# Interface mutations in a minibinder against a Chloroflexota DUF2383 protein

The target is a DUF2383 domain-containing protein from Chloroflexota.

Target sequence: MNIEMQIILEVSNQAENFYEDALMLGDHAAYALKAGHRSQMTGLENIAESALKASDVLDYVKRQTARFSYWRQDFPHPEAAPGSFGERLKVYLEVELAKKRDVICKDKLKIGNTTDEDRRIRRKVYLSLMRQFLRNMIAQYEYRVSFDEKSKKGA

Starting minibinder sequence: QVPEHIAFIDKLSSLGLDLDELKALLAELRKQMEKVVEEYEATPKKDGKRLQQLEDQLRRIQNREYITRIFIYYAKIEEEARAKQ

Backbone model:
């Protein structure tokens, strides 16, 4: 199997494992941004899809969190982890997805971290995980925001 | 211009599919993904443009599959809530 297709398929498999995490952060985004800041999610998706390295995505999240109060909103859900939307997203991308990258690389791709090629593949896996997680989170954001807008009209 | 994922969410919302219909859609999307994977593996490695097109197509179908799963998740919650009444 081609390595590029193998990465796509393994990232898809990991999406099953982070499905509920993406839902929770998507709901957090919907609470924090509402419909009024939808462009923030479009911008995040565009950065994720165009980025050449994971640090570009992480820096964008850090910058938006520093600049905009709505990125700094906590989620008043009793089961939500503590922290603002931007902080929770950054930690998830940095910690949980890095663990999943290591699992894919070690257990599925059977590569280490010693050659330039290994490091290139690991970076590609990490970016692919970030892209998929953000797609899933943003889909939940859009679902929640669209549902809330239609519910208001029904009243 | 409406992003693709917003358009698909709006389409599913307007169709009002029940749980069985949503599960059937999910199965169809998964069949489509298998066909794209098969075509990708049959495409020569040097045909980079065609390989990129197939990767983009796969990601597009995966996004629709994920959105369909969101609708299934909430349809199950709705059915459970009605059953408790």
């Amino acid at each position: 199997m081609n390595i590029e297709m193998q990465i796509i398929l393994e990232v898809s498999n990991q999406a099953e494992n982070f499905y509920e995490d993406a839902l929770m952060l998507g709901d957090h985004a919907a609470y924090a941004l509402k419909a009024g800041h939808r462009s923030q999610m479009t911008g995040l998706e565009n950065i994720a899809e165009s980025a050449l390295k994971a640090s570009d995505v992480l820096d964008y999240v850090k910058r938006q969190t520093a600049r905009f109060s709505y990125w700094r909103q906590d989620f008043p859900h009793p089961e939500a982890a503590p922290g603002s939307f931007g902080e929770r997203l950054k930690v998830y991308l940095e910690v949980e997805l890095a663990k999943k990258r290591d699992v894919i690389c070690k257990d599925k791709l059977k590569i280490g971290n010693t050659t330039d090629e290994d490091r290139r593949i690991r970076r590609k896996v990490y970016l692919s995980l970030m892209r998929q997680f953000l797609r899933n989170m943003i889909a939940q954001y859009e679902y929640r925001v669209s549902f809330d807008e239609k519910s208001k009209k029904g009243a | 211009q409406v992003p693709e994922h917003i358009a698909f969410i709006d389409k599913l919302s307007s169709l009002g599919l029940d749980l069985d219909e949503l599960k059937a859609l999910l199965a169809e999307l998964r069949k489509q993904m298998e066909k794209v994977v098969e075509e990708y593996e049959a495409t020569p490695k040097k045909d980079g443009k065609r390989l990129q097109q197939l990767e983009d197509q796969l990601r597009r179908i995966q996004n629709r599959e994920y959105i369909t799963r969101i609708f299934i998740y909430y349809a199950k919650i709705e059915e459970e809530a009605r059953a408790k009444q």

All structures and effects on binding are computational predictions, not measurements.

## Contacts around target Y143 and Y19

In trial 1, the binder receives I70->W. The original isoleucine, on helix 3, rests against target L23, A139, Q140 and Y143. The predicted outcome is a decline in binding, so the starting design remains the running best. The variant cannot be placed on the target with confidence, leaving its contacts unknown. A plausible explanation is that the indole ring is too large for the space that isoleucine fills.

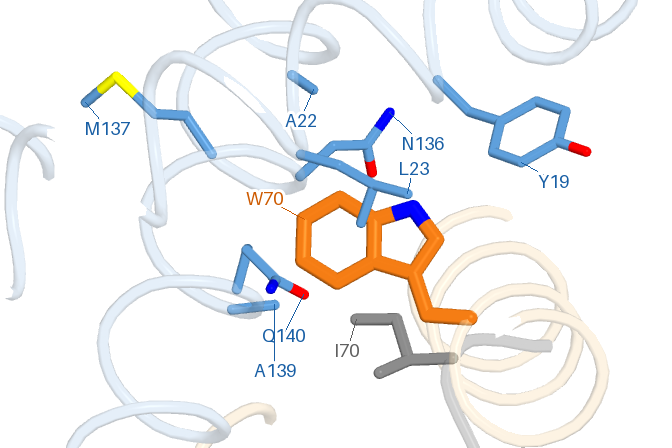
Binder I70->W near target Y19, L23, A139 and Q140, with the old side chain in gray, the new one in orange and target residues in blue. Throughout, dashed lines are the polar contacts of just the one model drawn; the text follows the consensus of the predictions, so the two can differ.

Trial 2 makes S13->F on binder helix 1, where serine only grazes target K150. Compared with the running best, this mutation is predicted to enhance affinity greatly, and it is carried forward. The phenylalanine lies against target Y143, S146, F147 and K150. Elsewhere, binder E65 no longer sits close to the like-charged target E16. The gain probably comes from the ring covering a partly aromatic patch that serine is too small and polar to use.

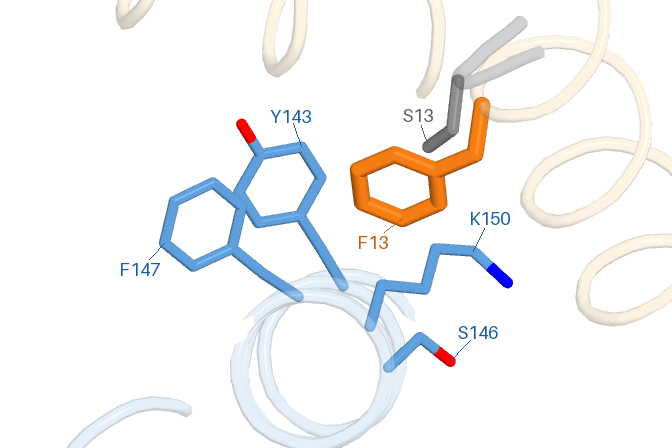
Binder S13->F with target Y143, S146, F147 and K150.

For trial 3, consider F13->W/Y73->I, which replaces that phenylalanine along with a helix 3 tyrosine touching target L23. The pair worsens modelled binding and is dropped. Binder W13 meets the same target residues as F13, I73 touches target Y19 instead of L23, and binder R69 loses its backbone hydrogen bond to Y19. The larger ring thus reaches no new partner, although either mutation could cause the decline.

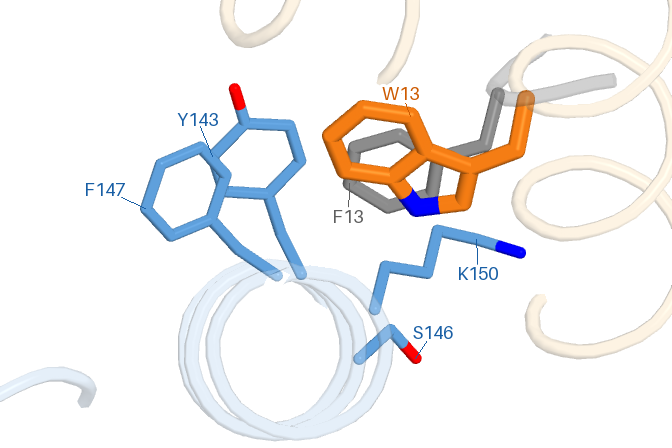
Binder F13->W with target Y143, S146, F147 and K150.

Trial 4, Y66->I/Y73->K, replaces two tyrosines on binder helix 3. Y66 contacts target Y19, N136 and A139, and Y73 contacts target L23. Predicted binding is better than that of the running best, and both mutations are kept. Binder I66 retains only the contact with N136, while K73 just brushes target E20 and L23. Binder R69 again loses its backbone hydrogen bond, so that loss need not make a design worse. These sparser contacts do not explain the gain. Lysine may suit the acidic surroundings of target E20, but neither mutation is tested alone.

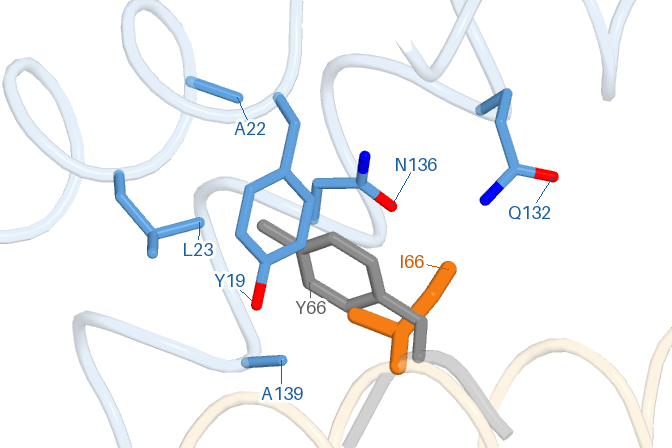
Binder Y66->I with target Y19, L23, Q132, N136 and A139.

## Charged residues along the interface

Trial 5 combines E55->I/R69->K on helix 3. Binder E55 touches target I8, while R69 forms a salt bridge with target E16 and leans on target Y19. Carrying both mutations, the binder is essentially unchanged in computed binding, and neither is retained. The new side chains keep these same contacts, suggesting that either basic residue can pair with E16. Binder I9 also gains a contact with target Y143, and binder Y74 a hydrogen bond to target R144, without evident net benefit.

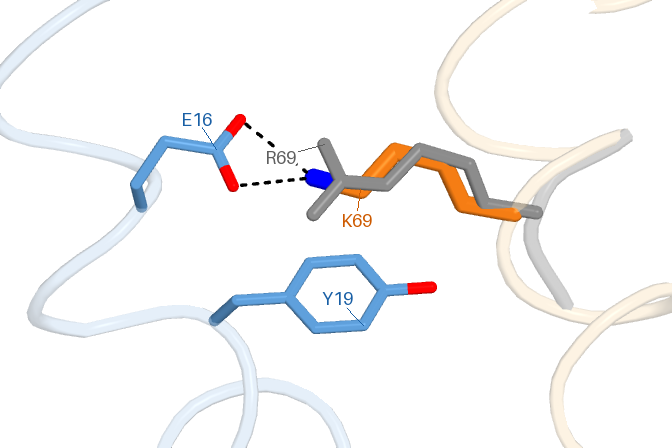
Binder R69->K with target E16 and Y19.

Trial 6 introduces H5->T on binder helix 1, replacing a histidine that hydrogen bonds to target E45. The expected outcome is no appreciable change in binding, and histidine stays. Threonine lies against target A139 and E142 instead, and binder I9 meets target Y143. These contacts may offset the lost hydrogen bond, or that bond may contribute little.

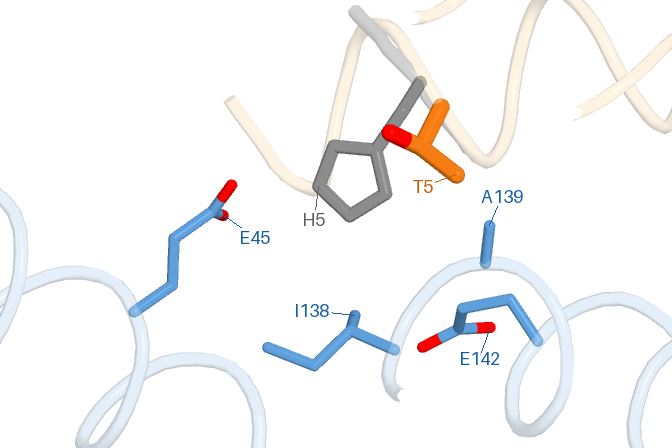
Binder H5->T with target E45, I138, A139 and E142.

Trial 7, H5->T/K23->E, again replaces the histidine bonded to target E45, and also reverses the charge of a helix 2 residue with no persistent target contact. The pair is predicted to roughly preserve affinity and is not adopted. Binder T5 touches target E142, while E23 also finds no stable partner, which probably explains why the charge reversal is tolerated.

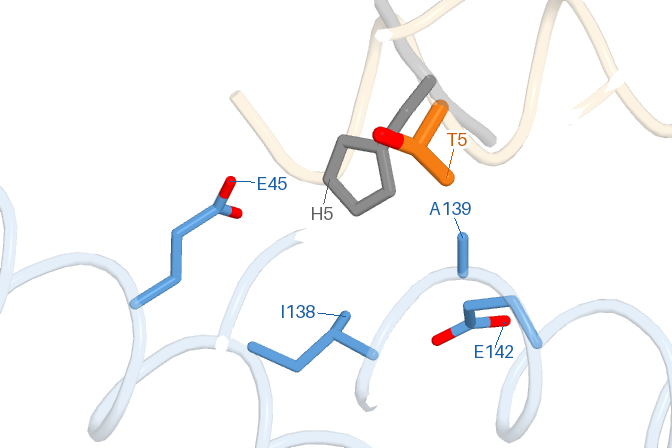
Binder H5->T beside target E45, I138, A139 and E142.

For trial 8, consider I6->H/R59->L. Binder I6, on helix 1, rests on target E142, and R59, on helix 3, lies against the like-charged target R135. The combination leaves modelled binding about where it is, so the running best stands. Binder H6 hydrogen bonds to E142, L59 makes only glancing contact with target I8 and R135, and I9 reaches target Y143. Adding a hydrogen bond and removing a charge repulsion both look favorable, but the effects may be small, or one mutation may offset the other.

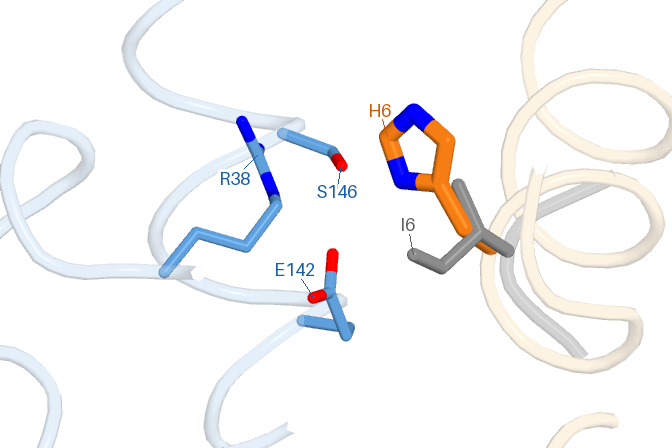
Binder I6->H with target R38, E142 and S146.

## The target's N-terminal helix

Trial 9 tests E55->I alone, at the helix 3 position where the binder's glutamate touches target I8. Predicted binding is on par with that of the running best, and glutamate is retained. Isoleucine contacts target E4 as well as I8. Together with trial 5, this suggests that a more hydrophobic side chain offers little here.

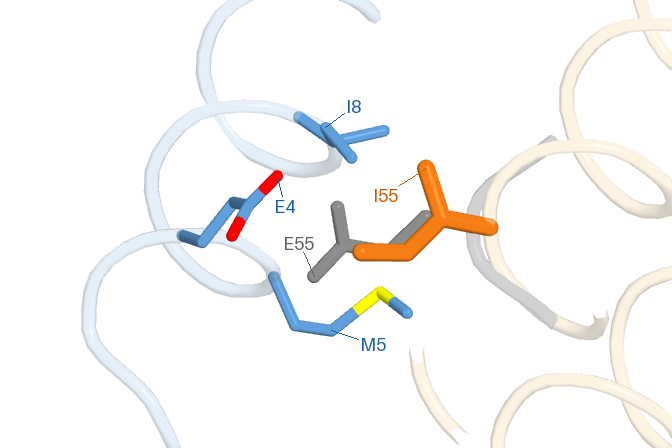
Binder E55->I with target E4, M5 and I8.

Trial 10 changes adjacent helix 3 residues with L58->Y/R59->L. Binder L58 sits against target M5 and I8, and R59 against the positively charged target R135. With this pair, the binder is improved in predicted binding and becomes the running best. Binder Y58 spans target M5, I8 and L9, and L59 settles on I8. Elsewhere, binder Y40 gains contact with target M1 and binder Q62 hydrogen bonds to target S12, although binder E55 now approaches the like-charged target E4.

Broader coverage of this hydrophobic surface, with relief of the repulsion between arginines, is a likely reason. Since R59->L brings no net gain in trial 8, the tyrosine or the pairing may matter, but no variant isolates either mutation.

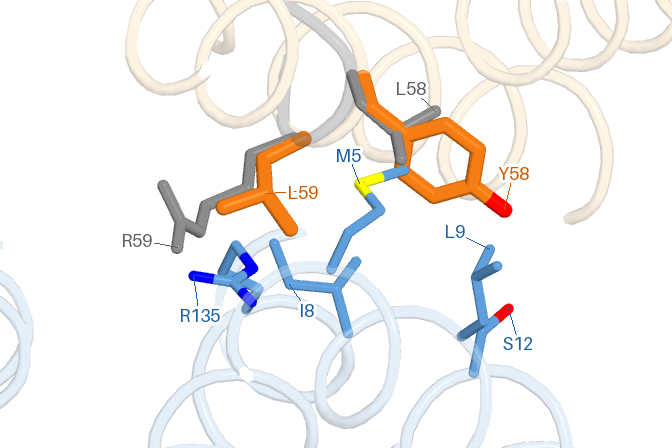
Binder L58->Y/R59->L with target M5, I8, L9, S12 and R135.

In trial 11, Q62->V replaces the helix 3 glutamine that now hydrogen bonds to target S12. The computed outcome is little change in binding, and glutamine stays. Valine cannot form that bond and only skims target S12 and Q132. The bond therefore seems dispensable, perhaps because water can satisfy the same polar groups.

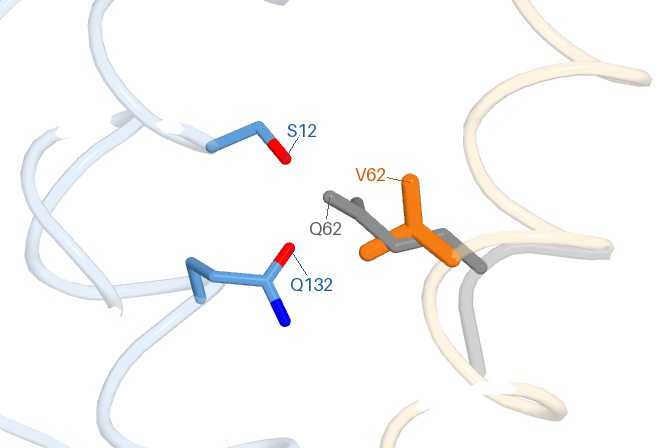
Binder Q62->V with target S12 and Q132.

## Binder loops and flanking helical contacts

Trial 12 makes K45->D in a binder loop, where lysine lightly touches target M1 and N2. Relative to the running best, the mutation is predicted to leave affinity much the same, and it is not kept. Aspartate grazes only N2, and binder E55 is no longer close to target E4. The loop position is probably too peripheral for its charge to matter much.

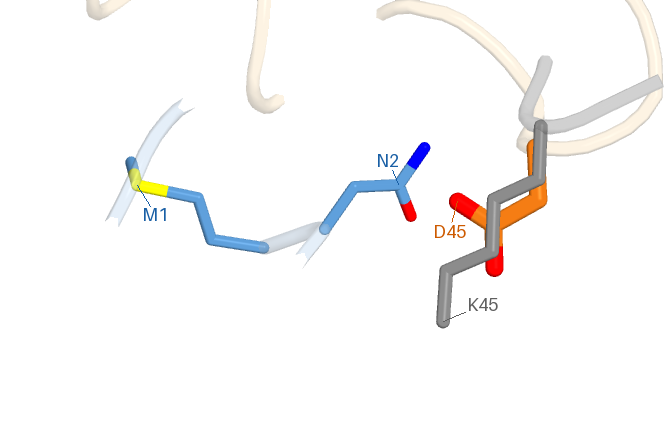
Binder K45->D with target M1 and N2.

For trial 13, consider L59->I, at the helix 3 leucine resting on target I8. The exchange has little effect on modelled binding, and leucine remains. Isoleucine keeps the contact with I8, so the site appears to accept either branching pattern.

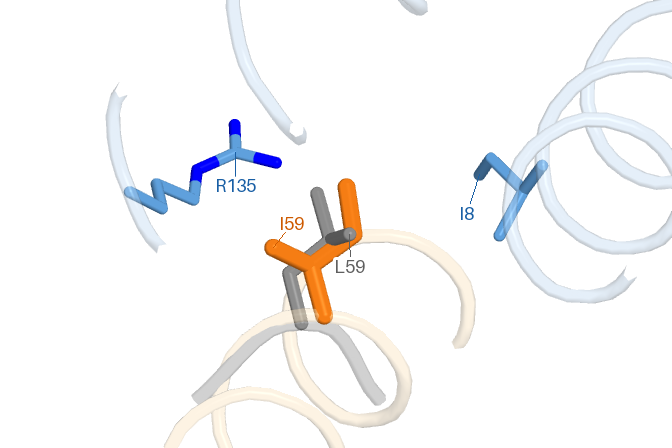
Binder L59->I with target I8 and R135.

Trial 14, K45->L/I66->L, alters the loop lysine that brushes target M1 and N2 and the helix 3 isoleucine that contacts target N136. Expected binding is comparable to that of the running best, which is retained. Binder L45 makes marginal contact with N2, L66 reaches target Y19 as well as N136, and E55 loses its proximity to target E4. The original Y66 also touches Y19, so reaching that ring from this position seems to confer no clear advantage.

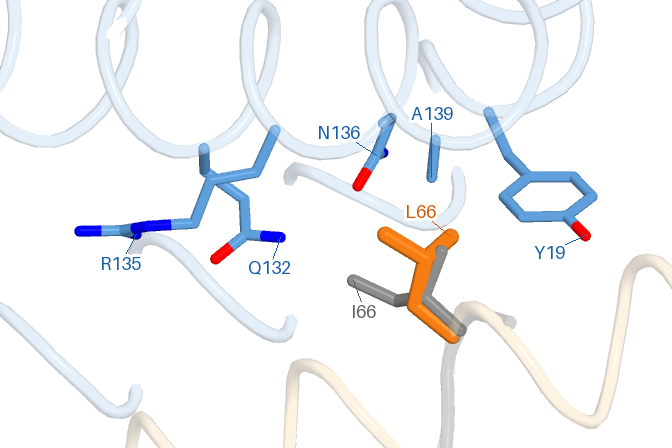
Binder I66->L with target Y19, Q132, R135, N136 and A139.

Trial 15 places V37->L on binder helix 2, where valine only just reaches target M1, M5 and L9. Carrying leucine, the binder is about unchanged in predicted binding, so valine stays. Leucine makes fuller contact with M5 and L9, but binder Y40 loses its contact with M1. The larger side chain may simply trade one hydrophobic contact for another.

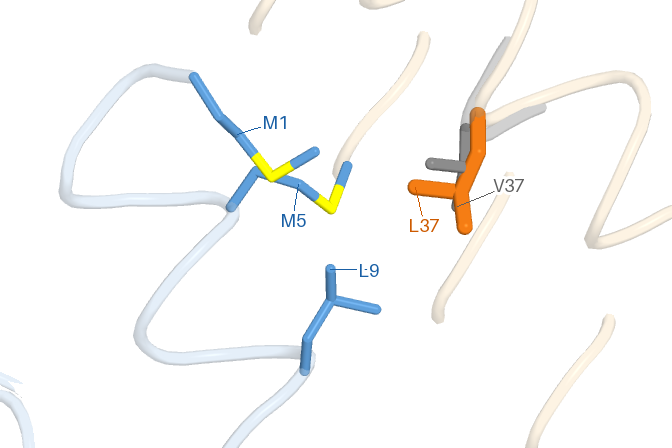
Binder V37->L with target M1, M5 and L9.

Trial 16 introduces Q1->S at the binder's N-terminus, a loop position with no lasting target contact. The predicted outcome is no real change in binding, and the mutation is not adopted. Serine likewise fails to engage the target, as is reasonable for a position outside the interface.

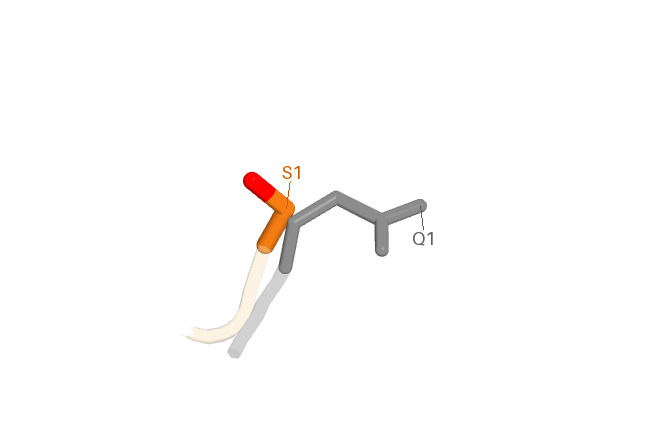
Binder Q1->S, with no target residue near enough to be drawn.

## The interface as a whole

The best design overall is that of trial 10, which carries S13->F/L58->Y/R59->L/Y66->I/Y73->K. It is predicted to bind far better than the starting design, and its interface is modelled with confidence.

Final sequence: QVPEHIAFIDKLFSLGLDLDELKALLAELRKQMEKVVEEYEATPKKDGKRLQQLEDQYLRIQNREIITRIFIKYAKIEEEARAKQ

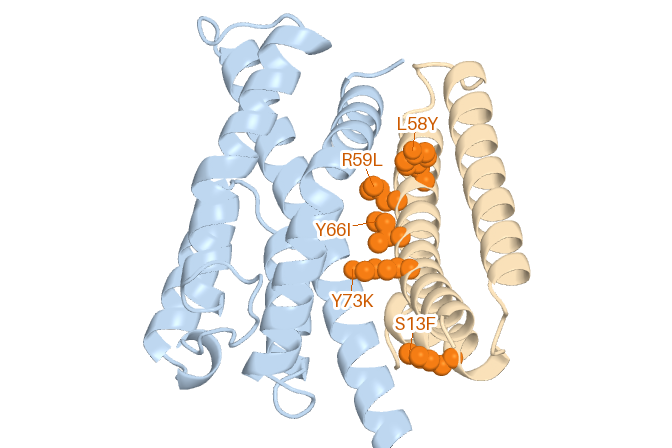
The final complex, with the target in pale blue, the binder in pale orange and the side chains that differ from the start as orange spheres.

The predictions favor a binder that covers two largely hydrophobic regions of the target. At the first, around target Y143 and F147, the clearest preference is for phenylalanine over serine at binder position 13. Binder I70, F71 and Y74 also gather around Y143, with Y74 hydrogen bonding to target Q140, while binder I6 and I9 rest on target E142. Positions 9, 71 and 74 are never varied, so their importance is inferred from contacts alone.

At the second region, formed by target M1, M5, I8 and L9, the predictions favor binder tyrosine at 58 together with leucine or isoleucine at 59, with binder Y40 and E41 adding nearby contacts. Between the regions, a basic side chain at binder 69 pairs with target E16. Isoleucine at 66 with lysine at 73 is preferred to the two tyrosines, and leucine also appears acceptable at 66.

The predictions argue against tryptophan at binder 70, and against tryptophan at 13 combined with isoleucine at 73. The substitutions tried at binder 1, 5, 6, 23, 37, 45, 55 and 62 bring no clear computed gain, even where they add a contact or a hydrogen bond.